# Side-chain replacements in a minibinder against a putative Fe-S oxidoreductase

The target is a putative Fe-S oxidoreductase from Pleurocapsales, possibly a single domain of it.

Target sequence: MATWRCVKFCGACCHLEPRDRPDLDKYLSPEELELYLSMVGEGGWCNHFDRSTRECTIYERRPRFCRVKPDIFQQMYSVDVAEFNDFAIECCRQQIQGVYGKNGLEMHRYNGEVSK

Starting binder: MSKVDQIVALVKKFVKSPQEEREAIFDQISDLVDQLSLSELKELHIRIQKEIKHKPYAMLFMNQVFQEKRRKGGDPNDPDLLESMEKLFQ

Structure prediction before any mutation:
């Protein structure tokens, strides 16, 4: 069925706005929360996100909370490996909808990629 | 049946539903969320944390609600909207 995939040049996950995440402190250690907040820049966008290219400039050095992997989701959110795929897709769809809208090009591309 | 009661019931349904049904369920939730007062939003936050056993989905749902209230509450730079949202966390 649908399989979680990252879509190039999306960037939704780099919109870090803390006001949209009321329970953030429950899922990050104090050290990770400090790092997270230090990364929040103008308009809620990550300081390391290049909005002209829609790419993360530190992609290979991303902190744990920016990585979509089964073991990380289990550690951070207590999401079983069997549930990882569905939960990760829902997270991405929610974020794309919030940043770009539910009927935009970005949502259309994402739905096409995960349906392969 | 209160708006908060209805939303909690719909969130429980959302968690148990396949992905293809979730957009329609969230649309129903969104209509009710648009009608919530600030006191009802605080009540919803407490109820979701207490009553939704699947904690990752509870977190995800509250993120969606706050994101939607912030964007649908008018101008995202509106000081009155921002102040109201910040008071929910005090």
């Amino acid at each position: 069925m649908a399989t979680w995939r990252c879509v190039k040049f999306c960037g939704a996950c780099c919109h870090l706005e803390p006001r949209d995440r009321p329970d953030l402190d429950k899922y990050l250690s104090p050290e990770e929360l400090e790092l997270y907040l230090s990364m929040v820049g103008e308009g809620g966008w990550c300081n390391h996100f290049d909005r002209s290219t829609r790419e993360c400039t530190i992609y290979e050095r991303r902190p744990r909370f920016c990585r979509v992997k089964p073991d990380i989701f289990q550690q951070m959110y207590s999401v079983d490996v069997a549930e990882f795929n569905d939960f990760a897709i829902e997270c991405c769809r929610q974020q794309i909808q919030g940043v770009y809208g539910k009927n935009g090009l970005e949502m259309h591309r994402y739905n096409g990629e995960v349906s392969k | 049946m209160s708006k908060v009661d209805q939303i909690v019931a719909l969130v429980k349904k959302f968690v148990k539903s396949p992905q293809e049904e979730r957009e329609a369920i969230f649309d129903q939730i969104s209509d009710l969320v648009d009608q919530l007062s600030l006191s009802e939003l605080k009540e919803l936050h407490i109820r979701i944390q207490k009553e939704i056993k699947h904690k990752p989905y509870a977190m995800l749902f509250m993120n969606q609600v706050f994101q939607e209230k912030r964007r649908k509450g008018g101008d995202p730079n509106d000081p009155d909207l921002l102040e109201s949202m910040e008071k929910l966390f005090q």

All structures and changes in binding described here come from computation, and none has been measured.

1. What happens with asparagine in place of Leu60, in the binder's fourth helix?

Result: Predicted affinity falls sharply, and the starting design stays. Leu60 rests against the target's Phe87, Glu90, Cys91 and Gln94, whereas the asparagine candidate cannot be placed reliably on the target. A polar amide is probably a poor substitute for a hydrocarbon side chain in this partly nonpolar patch.

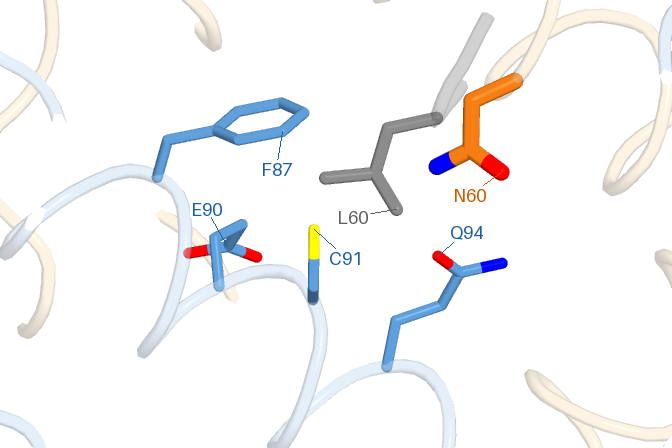
Asparagine (orange) in place of Leu60 (gray), overlaid on the earlier pose, with target Phe87, Glu90, Cys91 and Gln94 (blue). The close-ups each come from a single predicted structure, whose polar contacts are dashed; the text follows the consensus of the predictions, so the two can differ.

2. How does the binder fare with asparagine in place of Phe14, in the first helix, and arginine in place of Gln49, in the third?

Result: Predicted binding is essentially unchanged, and neither replacement is kept. Asn14 gives up the ring's contact with target Glu90. Arg49 turns a hydrogen bond to target Asp23 into a salt bridge, but also presses against the like-charged target Lys26. Gains and losses may cancel.

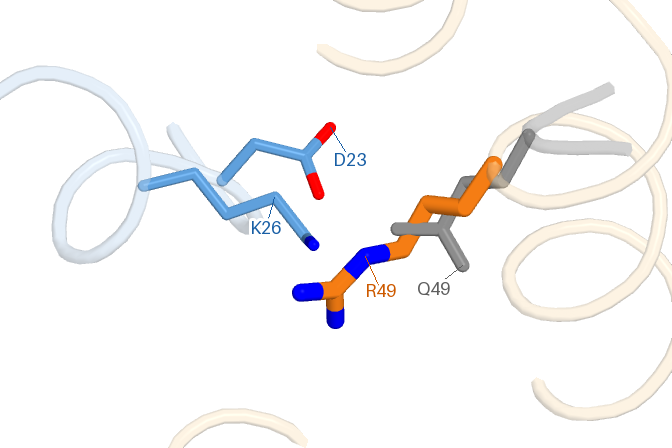
Arginine in place of Gln49, with target Asp23 and Lys26.

3. What does tyrosine in place of Phe66, in the fourth helix, do?

Result: Predicted affinity rises greatly, making this the best design so far. Both rings lie against target Asp20 and Pro22, so the local contacts do not explain the gain, though a hydroxyl may suit these polar surroundings. Farther away, binder Gln19 now hydrogen-bonds to target Asp86 and the backbone of Ala2. Binder His45 and Gln49 lose their hydrogen bonds to target Asp23, and binder Asp27 its salt bridge to target Lys102, suggesting that the binder settles a little differently.

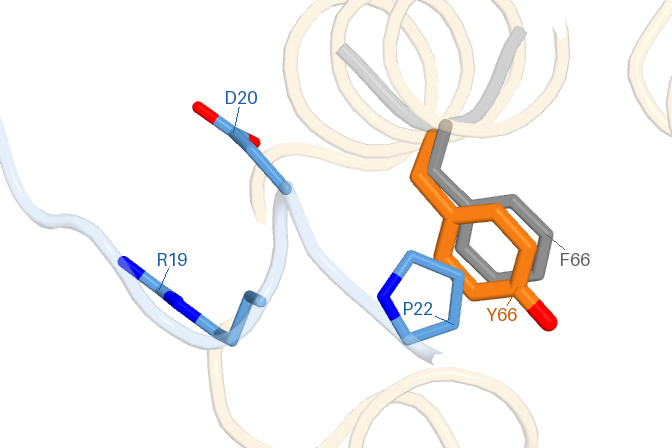
Tyrosine in place of Phe66, with target Arg19, Asp20 and Pro22.

4. With Tyr66 present, what follows from lysine in place of Phe26, in the second helix, and tyrosine in place of Lys69, in the fourth?

Result: Predicted binding is stronger, and both replacements join the best design so far. Phe26 lay against target Gln94 and Gln97, while lysine only grazes Glu90 and Gln94. Position 69 makes no lasting target contact in either form. Elsewhere, binder Asp34 gains a salt bridge to target Lys102, and binder Leu60 and Arg70 gain backbone-involving hydrogen bonds with target Gln94 and Arg19, respectively. The benefit may be indirect and cannot be assigned to either replacement.

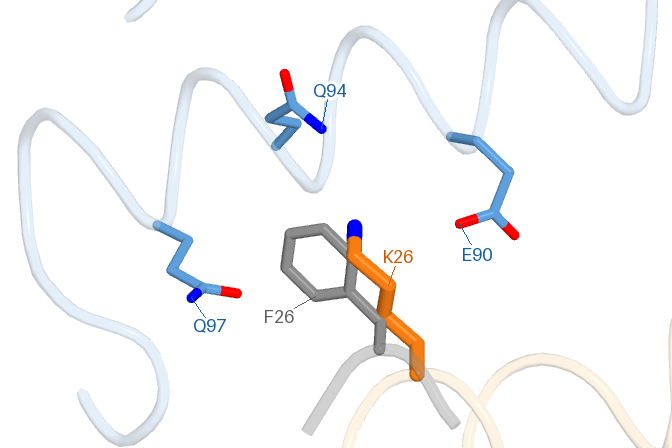
Lysine in place of Phe26, with target Glu90, Gln94 and Gln97.

5. What is the effect of lysine in place of Glu86 and arginine in place of Phe89, both in the binder's fifth helix?

Result: Predicted affinity falls, so the pair is dropped. The charge reversal at position 86 removes a salt bridge to target Lys26. Arg89 keeps the ring's contacts with target Asp23 and Lys26 and pairs with Asp25, but no longer touches Tyr27. The new salt bridge apparently does not make up for what is lost.

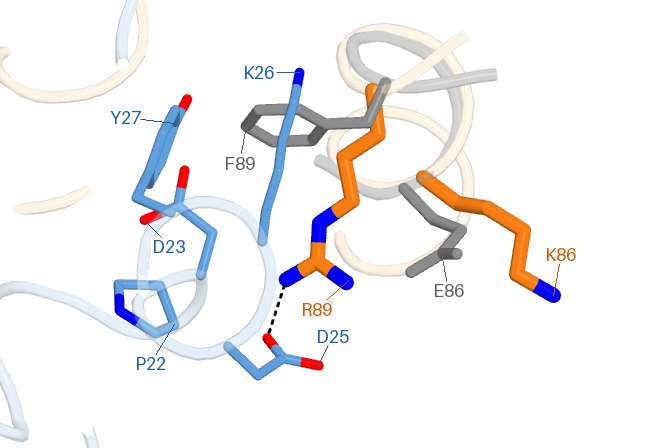
Arginine in place of Phe89 and lysine in place of Glu86, with target Asp23, Asp25, Lys26 and Tyr27.

6. How does the second helix take glutamate in place of Arg22 and glycine in place of Glu23?

Result: Predicted binding is far weaker, and the candidate is set aside. It has no dependable modelled position on the target. Binder Arg22 had lightly touched target Asp86 and Glu90, so a glutamate there could be repelled. Glycine also removes the side chain that hydrogen-bonded to target Asn111. This candidate alone cannot separate the two effects.

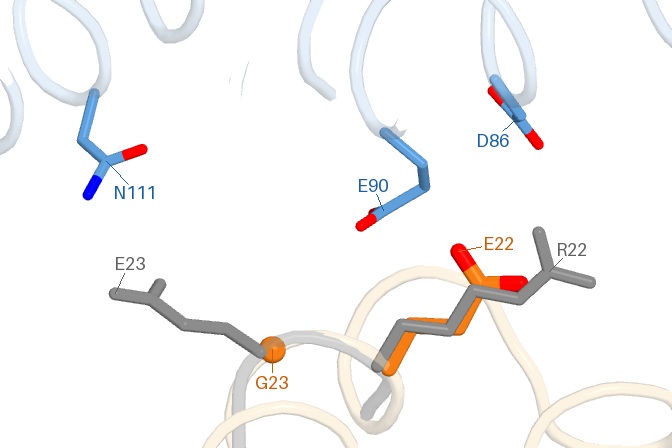
Glutamate in place of Arg22 and glycine in place of Glu23, overlaid on the earlier pose, with target Asp86, Glu90 and Asn111.

7. What comes of phenylalanine in place of Leu60 together with lysine in place of Arg70, both in the fourth helix?

Result: There is a large fall in predicted affinity, and neither is kept. Phe60 touches target Glu90, Cys91 and Gln94 just as leucine does. Lys70 retains the hydrogen bond to the backbone of target Arg19 and adds a salt bridge to Asp20. However, binder Asp31 and Asp34 both lose their salt bridges to target Lys102. The bulkier ring may shift the binder, although the local contacts show no clear cause.

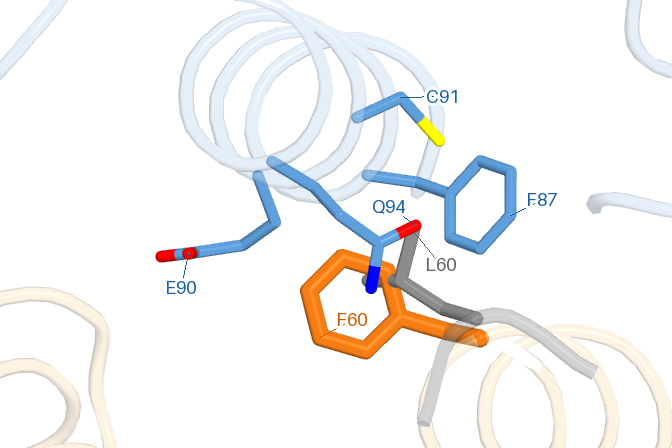
Phenylalanine in place of Leu60, with target Phe87, Glu90, Cys91 and Gln94.

8. And what about threonine in place of Leu60, on its own?

Result: Predicted binding is much weaker, so leucine stays. As with asparagine, no trustworthy bound arrangement emerges. Threonine is short, polar and branched next to the backbone, so it probably cannot fill leucine's space against target Glu90, Cys91 and Gln94. It also favors a helix less.

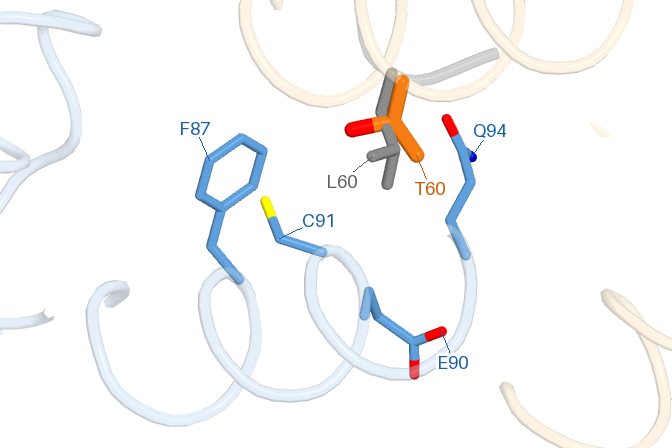
Threonine in place of Leu60, overlaid on the earlier pose, with target Phe87, Glu90, Cys91 and Gln94.

9. Does lysine in place of Gln49, in the third helix, change anything?

Result: Predicted affinity falls, and glutamine is retained. In this design neither side chain holds a steady contact with the target, but in the candidate binder Phe89 loses touch with target Asp23 and Lys26. The effect seems indirect. Positive charge alone is a doubtful explanation, since the earlier candidate carrying Arg49 showed no net loss.

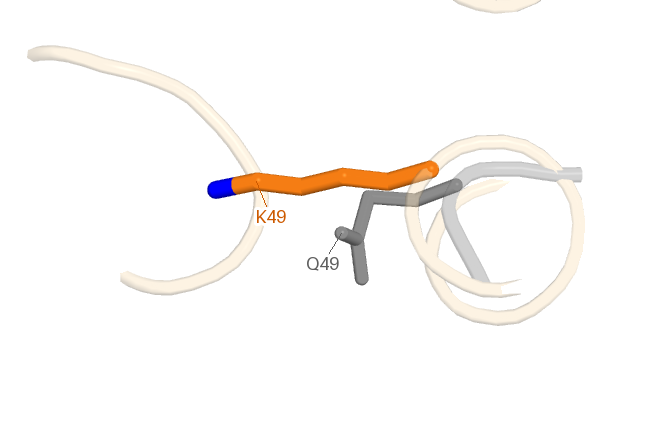
Lysine in place of Gln49, with no target residue near enough to be drawn.

10. What happens with arginine in place of Glu23, in the second helix, and tryptophan in place of Tyr66, in the fourth?

Result: Predicted affinity falls steeply, and both are discarded. The candidate's placement is too uncertain to show what becomes of the hydrogen bond from position 23 to target Asn111, or the contact between position 66 and target Pro22. Tryptophan may be too large for its site, or the charge reversal may be unfavorable, or both.

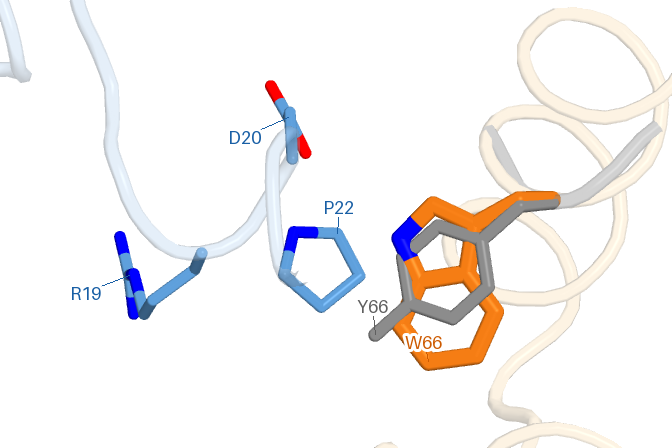
Tryptophan in place of Tyr66, overlaid on the earlier pose, with target Arg19, Asp20 and Pro22.

11. How do glutamate in place of Gln64, in the fourth helix, and isoleucine in place of Met85, in the fifth, affect the design?

Result: Predicted affinity holds about level, and the best design so far stands. Gln64 only brushed target Gln94 and Gln97, while glutamate hydrogen-bonds to Gln97. Isoleucine takes over methionine's nonpolar contact with target Pro22. An exposed hydrogen bond competes with water, which may be why the new one brings no evident gain.

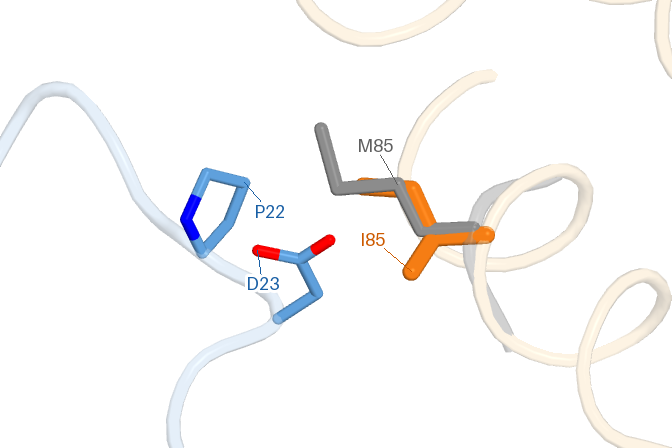
Isoleucine in place of Met85, with target Pro22 and Asp23.

12. What about proline in place of Asp34, in the second helix, combined with phenylalanine in place of Leu60?

Result: Predicted binding is weaker, and the pair is not adopted. Proline removes a salt bridge to target Lys102 and may strain the helix. Phe60 again keeps leucine's contacts, while binder Arg70 loses its hydrogen bond to the backbone of target Arg19. Both Phe60 candidates lose ground, which casts suspicion on the ring, but each carries another replacement.

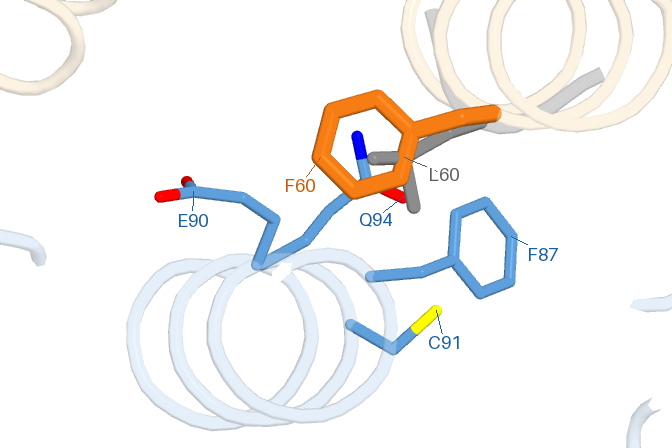
Phenylalanine in place of Leu60, with target Phe87, Glu90, Cys91 and Gln94.

13. What follows from leucine in place of Glu23, in the second helix, and methionine in place of Arg70, in the fourth?

Result: Little changes in predicted binding, and neither is carried forward. Leu23 trades the hydrogen bond to target Asn111 for packing against Arg93 and Asn111. Met70 still lies along target Arg19, losing the hydrogen bond to its backbone but also the nearby like charge. Each exchange may be roughly even.

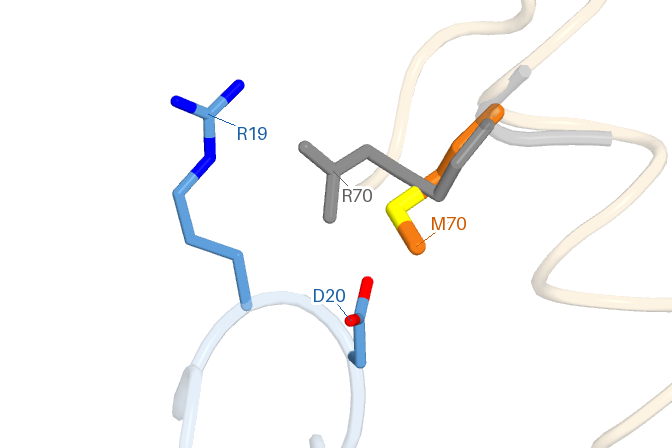
Methionine in place of Arg70, with target Arg19 and Asp20.

14. What does glycine in place of Glu23 do by itself?

Result: Predicted affinity is about the same, and glutamate stays. The hydrogen bond to target Asn111 disappears with nothing in its stead, so it seems dispensable. This points to binder Glu22, alone or in combination with the glycine, as the source of the large loss in candidate 6.

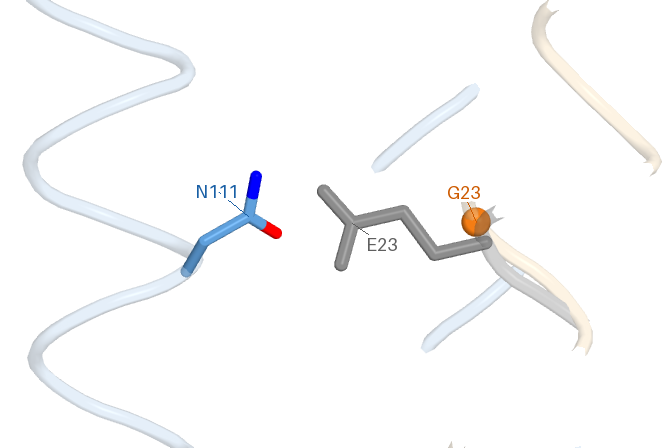
Glycine in place of Glu23, with target Asn111.

15. How does the binder respond to phenylalanine in place of Lys26, restoring the original residue, and methionine in place of Leu60?

Result: Predicted binding is comparable, so the best design so far is unchanged. Phe26 regains its contacts with target Gln94 and Gln97. Met60 matches leucine's contacts with target Glu90, Cys91 and Gln94, including the backbone hydrogen bond to Gln94. A flexible nonpolar chain of similar size appears to fit here.

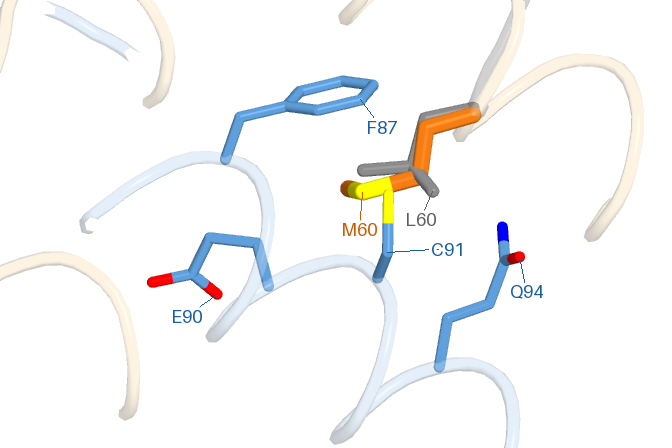
Methionine in place of Leu60, with target Phe87, Glu90, Cys91 and Gln94.

16. What is the effect of methionine in place of Gln19 and asparagine in place of Arg22, both in the binder's second helix?

Result: Predicted affinity falls a long way, and both are rejected. Met19 touches target Asp86 and Ile89 but lacks glutamine's hydrogen bonds to Asp86 and the backbone of Ala2, and it no longer reaches Met1. Asn22 only skims target Glu90 and offers no positive charge to this acidic surface. Either loss could contribute.

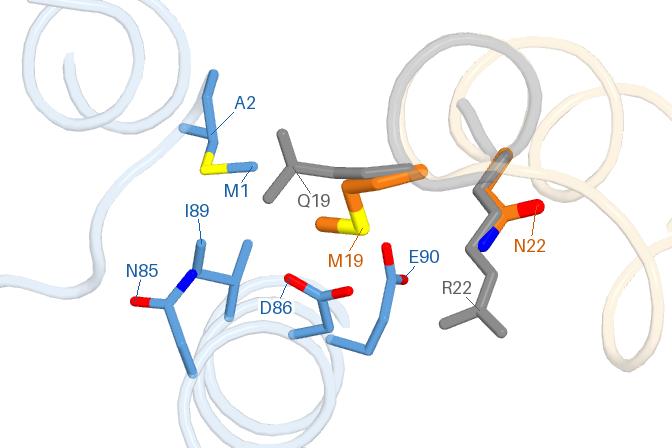
Methionine in place of Gln19 and asparagine in place of Arg22, with target Met1, Ala2, Asp86, Ile89 and Glu90.

The best design overall is candidate 4, which carries Lys26, Tyr66 and Tyr69. Its modelled interface is confident, and its predicted binding is far stronger than that of the starting design.

Final binder: MSKVDQIVALVKKFVKSPQEEREAIKDQISDLVDQLSLSELKELHIRIQKEIKHKPYAMLFMNQVYQEYRRKGGDPNDPDLLESMEKLFQ

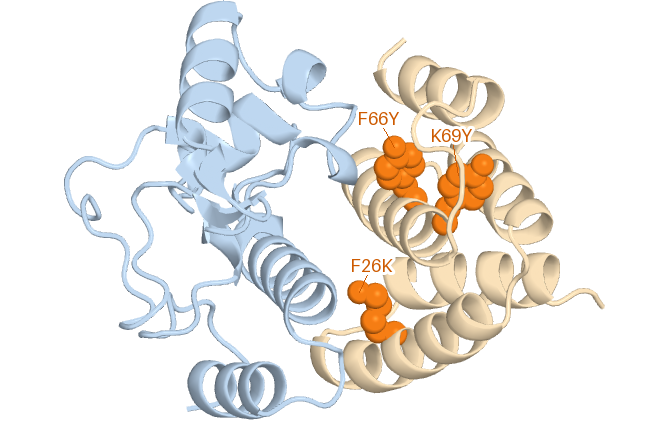
The final complex, with the target pale blue, the binder pale orange and the side chains that differ from the start as orange spheres.

For this target, the predictions favor a binder whose fourth helix carries the central contacts. Binder position 60 needs a medium-sized nonpolar side chain against target Glu90, Cys91 and Gln94: leucine, or apparently methionine. Short polar residues are strongly disfavored there, and phenylalanine is suspect. Binder position 66 favors tyrosine over phenylalanine beside target Pro22, while tryptophan appears only in a pair with much weaker predicted binding. Binder Pro56, Tyr57 and Met59 cover target Val79, Phe87 and Tyr77, although their importance is untested.

Around this core, the evidence comes mostly from paired replacements and is less certain. It favors binder Gln19 hydrogen-bonding to target Ala2 and Asp86, and binder Arg22 near target Asp86 and Glu90. It also favors binder Asp31 and Asp34 facing target Lys102, and binder Glu86 and Phe89 at target Lys26 and Tyr27. Binder positions 23, 64, 70 and 85 accept some variation. The replacements to avoid are an acid at position 22, proline at 34, lysine at 49, and positive charges at 86 and 89 together.